# Exploring a minibinder interface, swap by swap

The target is an RNA polymerase alpha subunit C-terminal domain-containing protein from Bacilli.

Target sequence: MLILTFEHFLTTLSKPANRALQHHGIDSFEKLAALTEKEVLNFHGVGPASLPLLTHGLAQANLSIKK

Starting binder: DDLDPNSPEARRMRRDIRARIRFMRIVIRKRLDQGSPRTRRLARRLRRIDRAARRGMPHRRTYRRLARLYRDIVRAIRDEDAAAEAAQ

Here is the predicted structure of the unmutated complex.
């Protein structure tokens, strides 16, 4: 059972990181999981401070970030 | 739940619950004002759910309590973001 939506997850990110994912069309956990760590960190507004939220947000959706 | 506590299904549910609790703990720590009484109350609720789950609280009740807490966490984030915007 999915307790949260991707929209709610985006709210947990910083505003720059939230905007960055939206600008790149990342609107689902599945699309986020299709990116590598390097790719997502290259988004303007997504820095290393976002990684714990991205990693653990994907994990609670039973997904993981690519290396 | 009357499931065998060592069944693969029960283990998967426990892992899923632990992952959700860990995520929420990170969100509270990183996104909410640690000096706020509301933040402290949200953190305390999460700790209580964690303890109850370890003591065998049924999975359905655990998921329900986590869902309610998560909605309250998101609301708190939105409130703090709105207050910060109003102050700039």

Every structure and outcome here comes from computation, and nothing has been measured.

## Step 1: F23M/E85V

In binder helix 1, F23 nestles among target L4, F9, T12, L53, H56, G57 and Q60. In helix 3, E85 forms a salt bridge with target K15. What do methionine and valine do here?

Result: The modelled interface deteriorates sharply, leaving no reliable placement for the binder. Losing the ring from a largely nonpolar pocket is a likely cause, though the charge pair goes too.

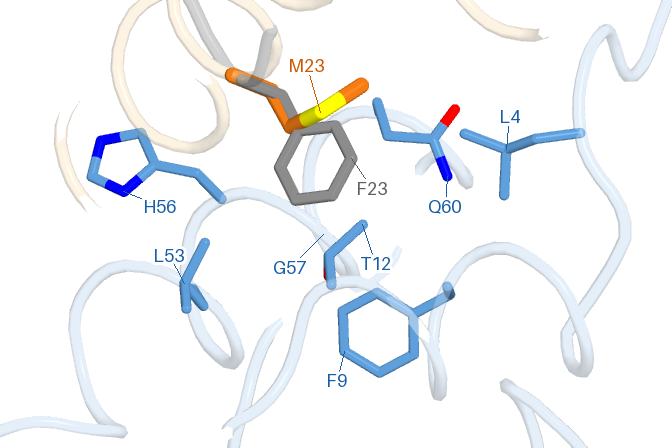
F23M overlaid on the earlier pose, old side chain gray and new orange, with target residues including L4, F9 and L53 in blue. The close-ups each come from a single predicted structure, whose polar contacts are dashed; the text follows the consensus of the predictions, so the two can differ.

## Step 2: D16G/F23N

D16, in binder helix 1, grazes target Q60 and N62. What if it becomes glycine while the pocket-filling F23 becomes asparagine?

Result: The modelled interface deteriorates severely, and the binder's position is uncertain. A small polar amide probably suits the pocket poorly, and glycine may also loosen the helix.

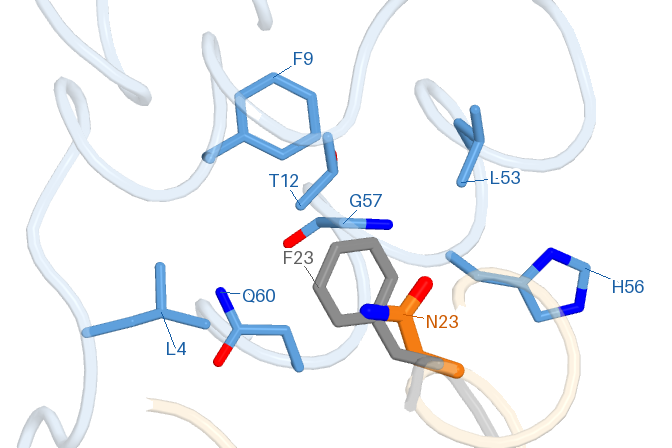
F23N overlaid on the earlier pose, among target L4, F9, T12 and L53.

## Step 3: Y70M

In binder helix 3, Y70 touches target L4, H8 and T12 and hydrogen-bonds to the H8 backbone. How does methionine compare?

Result: The modelled interface improves, and Y70M enters the running best. M70 lies against target I3 and L4, and binder L66 also reaches I3. A flexible nonpolar chain may fit this patch well enough to outweigh the lost hydrogen bond.

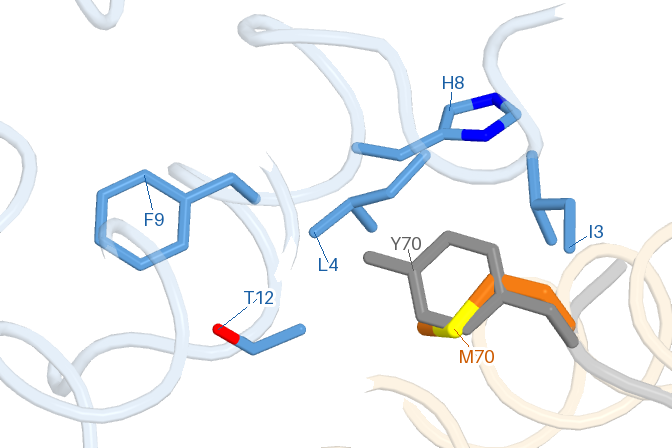
Y70M beside target I3, L4, H8 and T12.

## Step 4: R71K/R78E

Along binder helix 3, R71 brushes target H8, and R78 forms a salt bridge with target E7. What follows from keeping one charge and reversing the other?

Result: The modelled interface deteriorates. K71 has no lasting contact, and E78 only skims target T11. The lost salt bridge is the likelier cause, although neither swap is isolated.

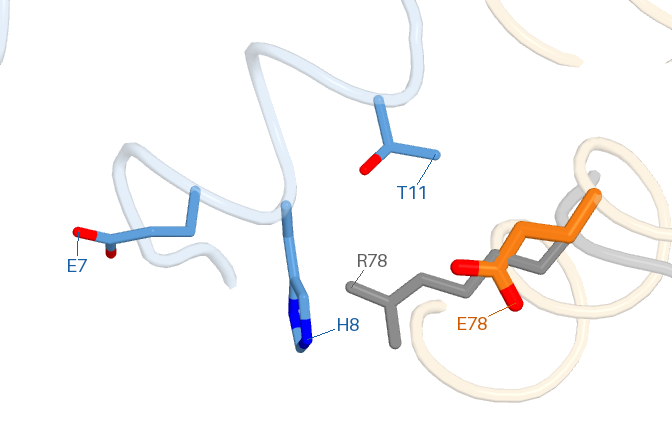
R78E near target E7, H8 and T11.

## Step 5: I26L/V74T

Binder I26, in helix 1, rests against target L53 and H56, while V74, in helix 3, meets target H8 and T11. How do replacements of similar size fare?

Result: There is a large deterioration in the modelled interface. L26 keeps both partners and adds target P52, and T74 hydrogen-bonds to H8 but leaves T11. Binder L66 and I77 lose target I3 and T12 respectively, suggesting that helix 3 sits less well.

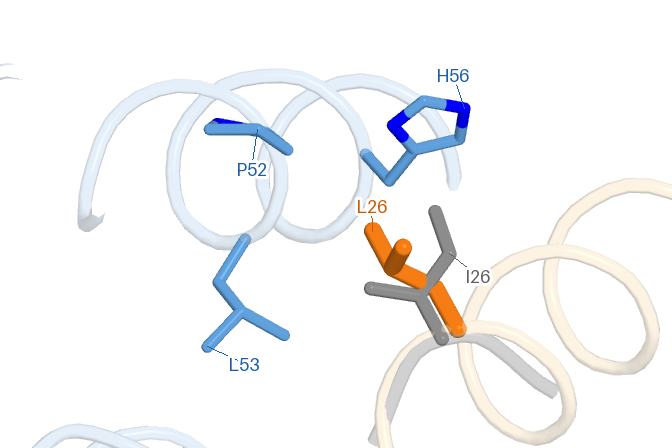
I26L against target P52, L53 and H56.

## Step 6: R22A/F23M

Binder R22 leans on target H56, next to F23 in its pocket. What happens when methionine at 23 is paired with alanine at 22?

Result: The modelled interface deteriorates. The binder shifts, A22 makes no stable contact, and M23 reaches only target L53 and H56. Binder D81 gains a salt bridge to target K15, but methionine again seems unable to replace the ring.

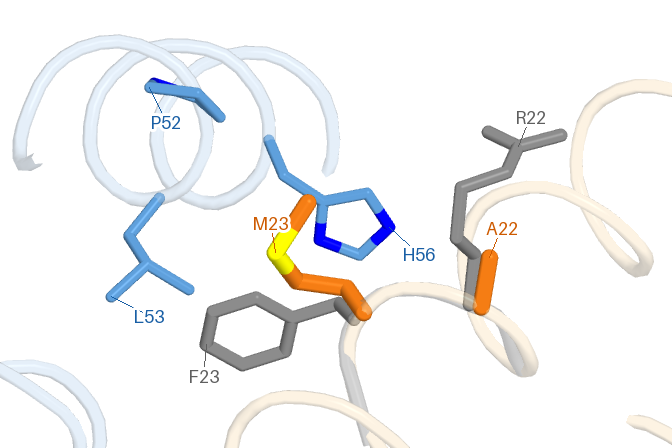
R22A/F23M near target P52, L53 and H56, with the old binder overlaid on the new pose.

## Step 7: I26F/K30H

In binder helix 1, I26 and K30 both contact target L53, and I26 also meets H56. What comes of placing a ring at each?

Result: The pair makes the modelled interface deteriorate. F26 adds target P52, but H30 finds no steady partner. Binder R20 loses its hydrogen bonds to target Q60, and R22 leaves target H56, so the added bulk may displace the helix.

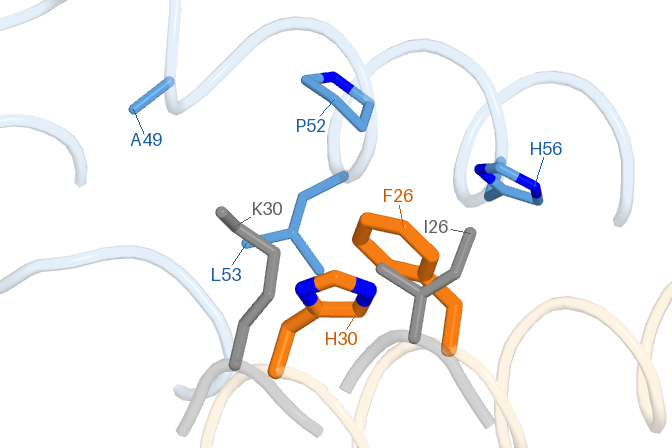
I26F/K30H beside target A49, P52, L53 and H56.

## Step 8: I26A

What if binder I26, which spans target L53 and H56, shrinks to alanine?

Result: The modelled interface deteriorates. A26 retains only H56, and binder R20 and R22 lose contacts, although others form elsewhere. Alanine is probably too short to cover L53.

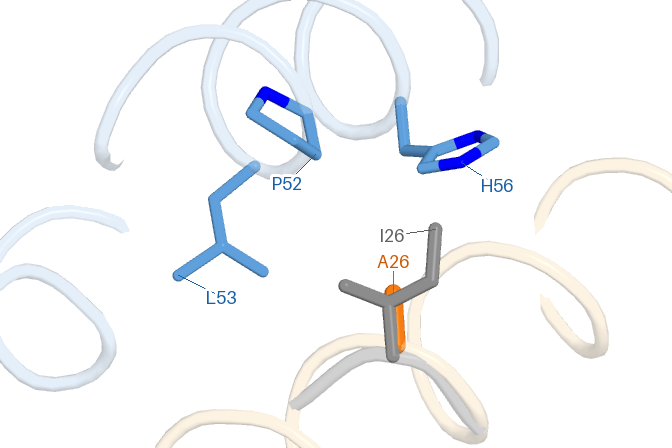
I26A facing target P52, L53 and H56.

## Step 9: I26T

Threonine branches like isoleucine but carries a hydroxyl. How does it serve at binder position 26, against target L53 and H56?

Result: Here too the modelled interface deteriorates. T26 touches L53 and hydrogen-bonds to H56, while binder L66 loses target I3. The new bond apparently does not repay the loss of nonpolar surface.

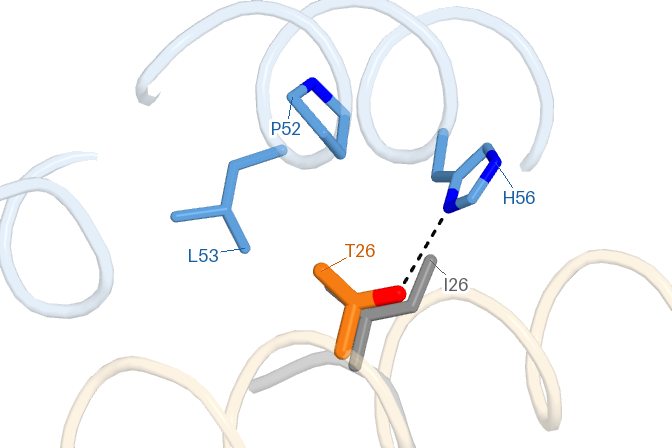
I26T alongside target P52, L53 and H56.

## Step 10: K30H/Y63F

In the running best, binder K30 touches target L53, and Y63, in helix 3, touches target I3. What do histidine and phenylalanine change?

Result: The modelled interface improves, and both swaps are carried forward. H30 meets target P52 and F63 meets target L2. Binder R20 gains target L4, and A19 and F23 gain target Q60, while L66 and A67 leave target I3. Helix 1 may be better seated, but neither swap can be credited alone.

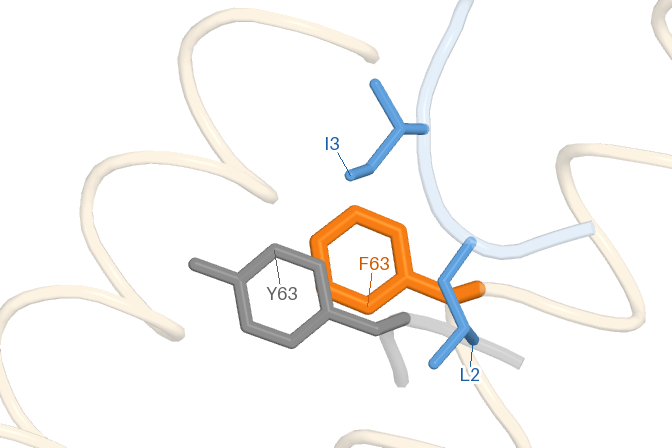
Y63F beside target L2 and I3.

## Step 11: V27R/A67L

Binder V27, in helix 1, sits against target T12 and L53, whereas A67, in helix 3, has no consistent partner. What is the effect of enlarging both?

Result: The modelled interface deteriorates drastically, with no dependable bound arrangement. A long, charged arginine probably fits badly in valine's space, though leucine may contribute.

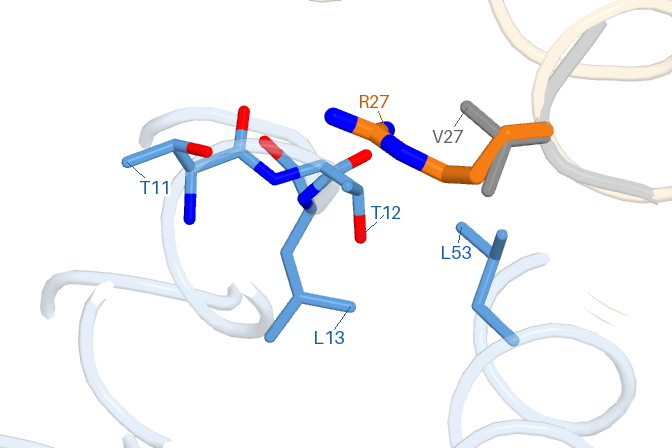
V27R overlaid on the earlier pose, near target T11, T12, L13 and L53.

## Step 12: N6G/V74R

N6 lies in a binder loop without regular target contact, and V74 now only grazes target T11. How do glycine and arginine fare?

Result: The modelled interface improves, so both join the running best. R74 lies along target H8 and hydrogen-bonds to T11, while G6 stays unengaged. Arginine's reach and polar tip plausibly explain the gain, but a loop effect cannot be excluded.

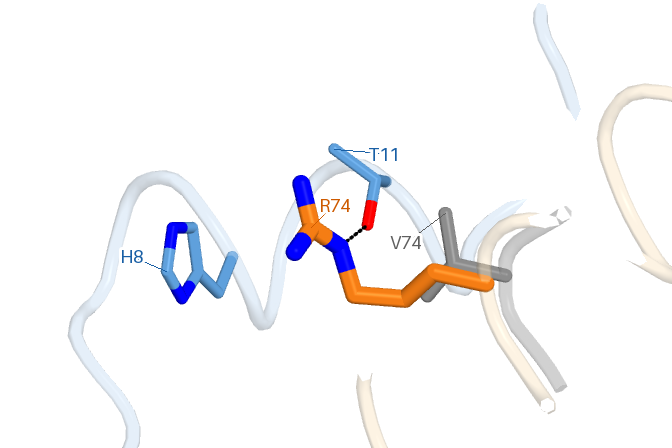
V74R with target H8 and T11.

## Step 13: R20I/R74L

Binder R20, in helix 1, touches target L4 and hydrogen-bonds to Q60, much as R74 does with target H8 and T11. What if both turn nonpolar?

Result: The modelled interface deteriorates. I20 contacts target I3 and Q60, and L74 keeps H8. Neither side chain can hydrogen-bond, which suggests that at least one of those bonds matters.

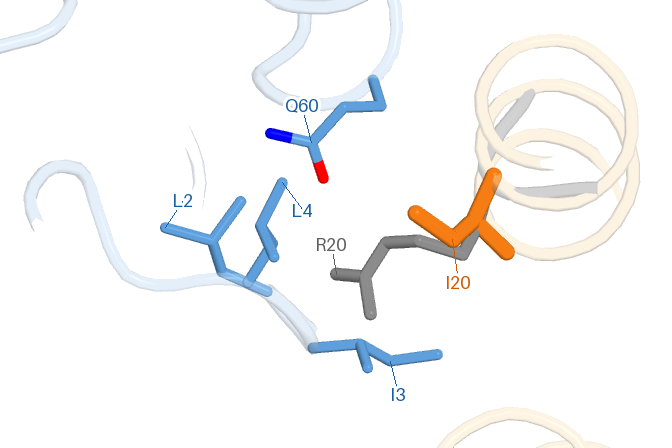
R20I among target L2, I3, L4 and Q60.

## Step 14: D81E

D81, in binder helix 3, makes glancing contact with target K15. Does a longer acid make a difference?

Result: The modelled interface is essentially unchanged, and the running best keeps D81. E81 settles against K15, perhaps adding little because binder E85 can already pair with that lysine.

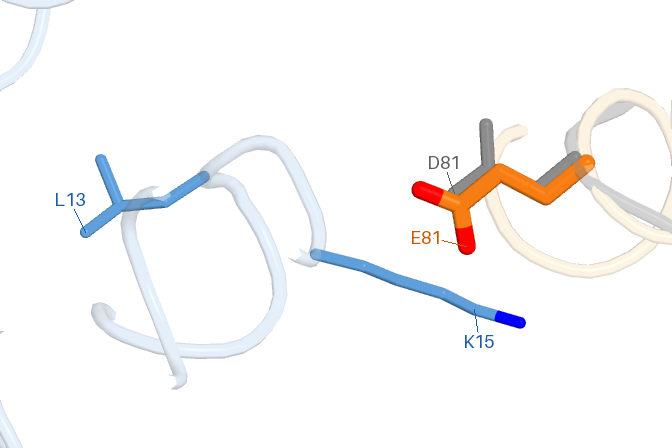
D81E near target L13 and K15.

## Step 15: I26A/F63Y

Binder I26 now covers target P52, L53 and H56, and F63 touches target M1. What comes of trimming the first and restoring tyrosine at the second?

Result: A deterioration of the modelled interface follows. A26 holds only H56, binder R22 loses that same histidine, and Y63 meets target L2. The resemblance to step 8 points to the alanine.

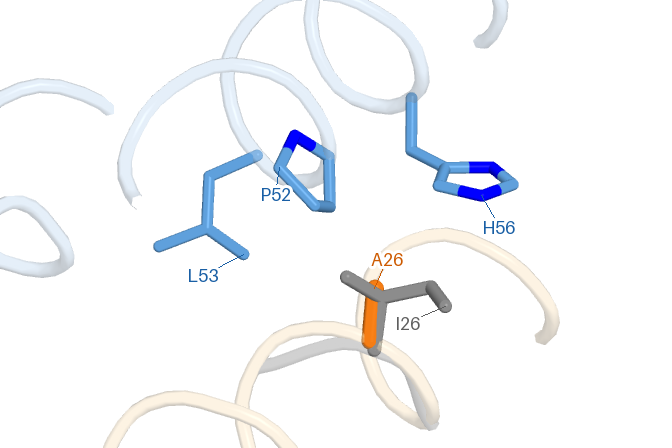
I26A opposite target P52, L53 and H56.

## Step 16: R60A

Binder R60, in helix 3, has no persistent contact with the target. What does removing its charge do?

Result: The modelled interface holds about level, and the swap is not kept. A60 also lacks a partner, so this position probably contributes little.

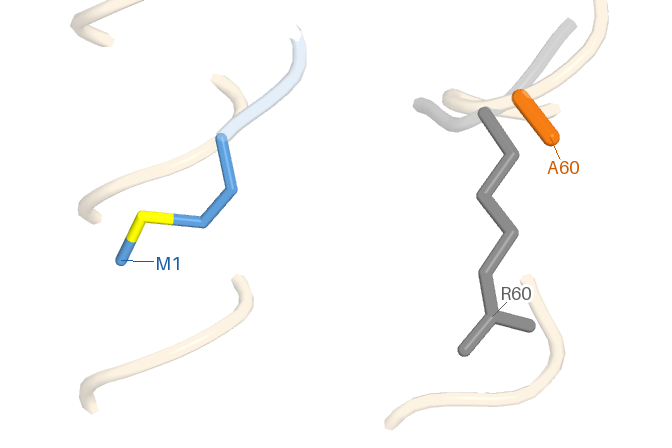
R60A with target M1.

## Step 17: R31Q

R31, in binder helix 1, hydrogen-bonds to the backbone of target T12 and L13 and presses against T12 and L53. How does glutamine, another hydrogen-bond donor, compare?

Result: The modelled interface deteriorates steeply, and the binder cannot be placed with confidence. Shorter and neutral, glutamine probably cannot reproduce arginine's hold on the backbone carbonyls.

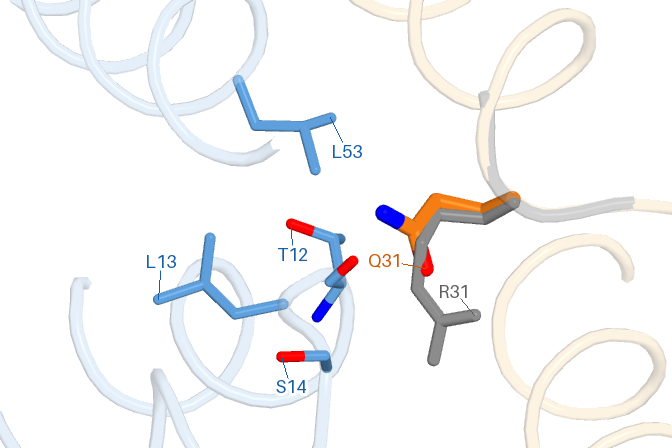
R31Q overlaid on the earlier pose, near target T12, L13, S14 and L53.

## The overall best and what the target wants

The best design comes from step 12 and carries N6G/K30H/Y63F/Y70M/V74R. Its modelled interface is confidently predicted and greatly improved over the start.

Final binder: DDLDPGSPEARRMRRDIRARIRFMRIVIRHRLDQGSPRTRRLARRLRRIDRAARRGMPHRRTFRRLARLMRDIRRAIRDEDAAAEAAQ

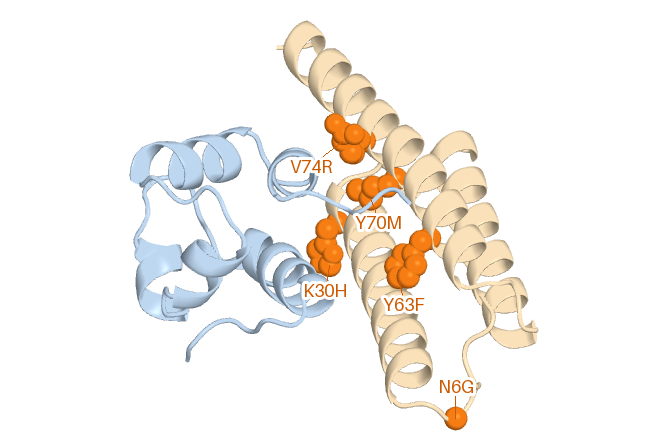
The final complex, with the target pale blue, the binder pale orange and side chains that differ from the start as orange spheres.

The predictions favor a nonpolar core on binder helix 1: aromatic F23 in the pocket around target L4, F9 and L53, isoleucine at 26 across target P52, L53 and H56, and compact V27 against target T12. They also favor arginines at its edges, most clearly R31 on the target backbone at T12 and L13. Paired swaps support R20 at target Q60 and R74 at target H8 and T11.

On binder helix 3, methionine is preferred to tyrosine at 70, and F63 is favored together with H30 on helix 1. The swaps at binder positions 60 and 81 matter little.

The predictions argue against giving up the binder's F23 ring, replacing R31 with glutamine, or making position 26 smaller or polar. With less certainty, because the swaps come in pairs, they also discourage leucine or phenylalanine at 26, arginine at 27, and an acid at 78 near target E7.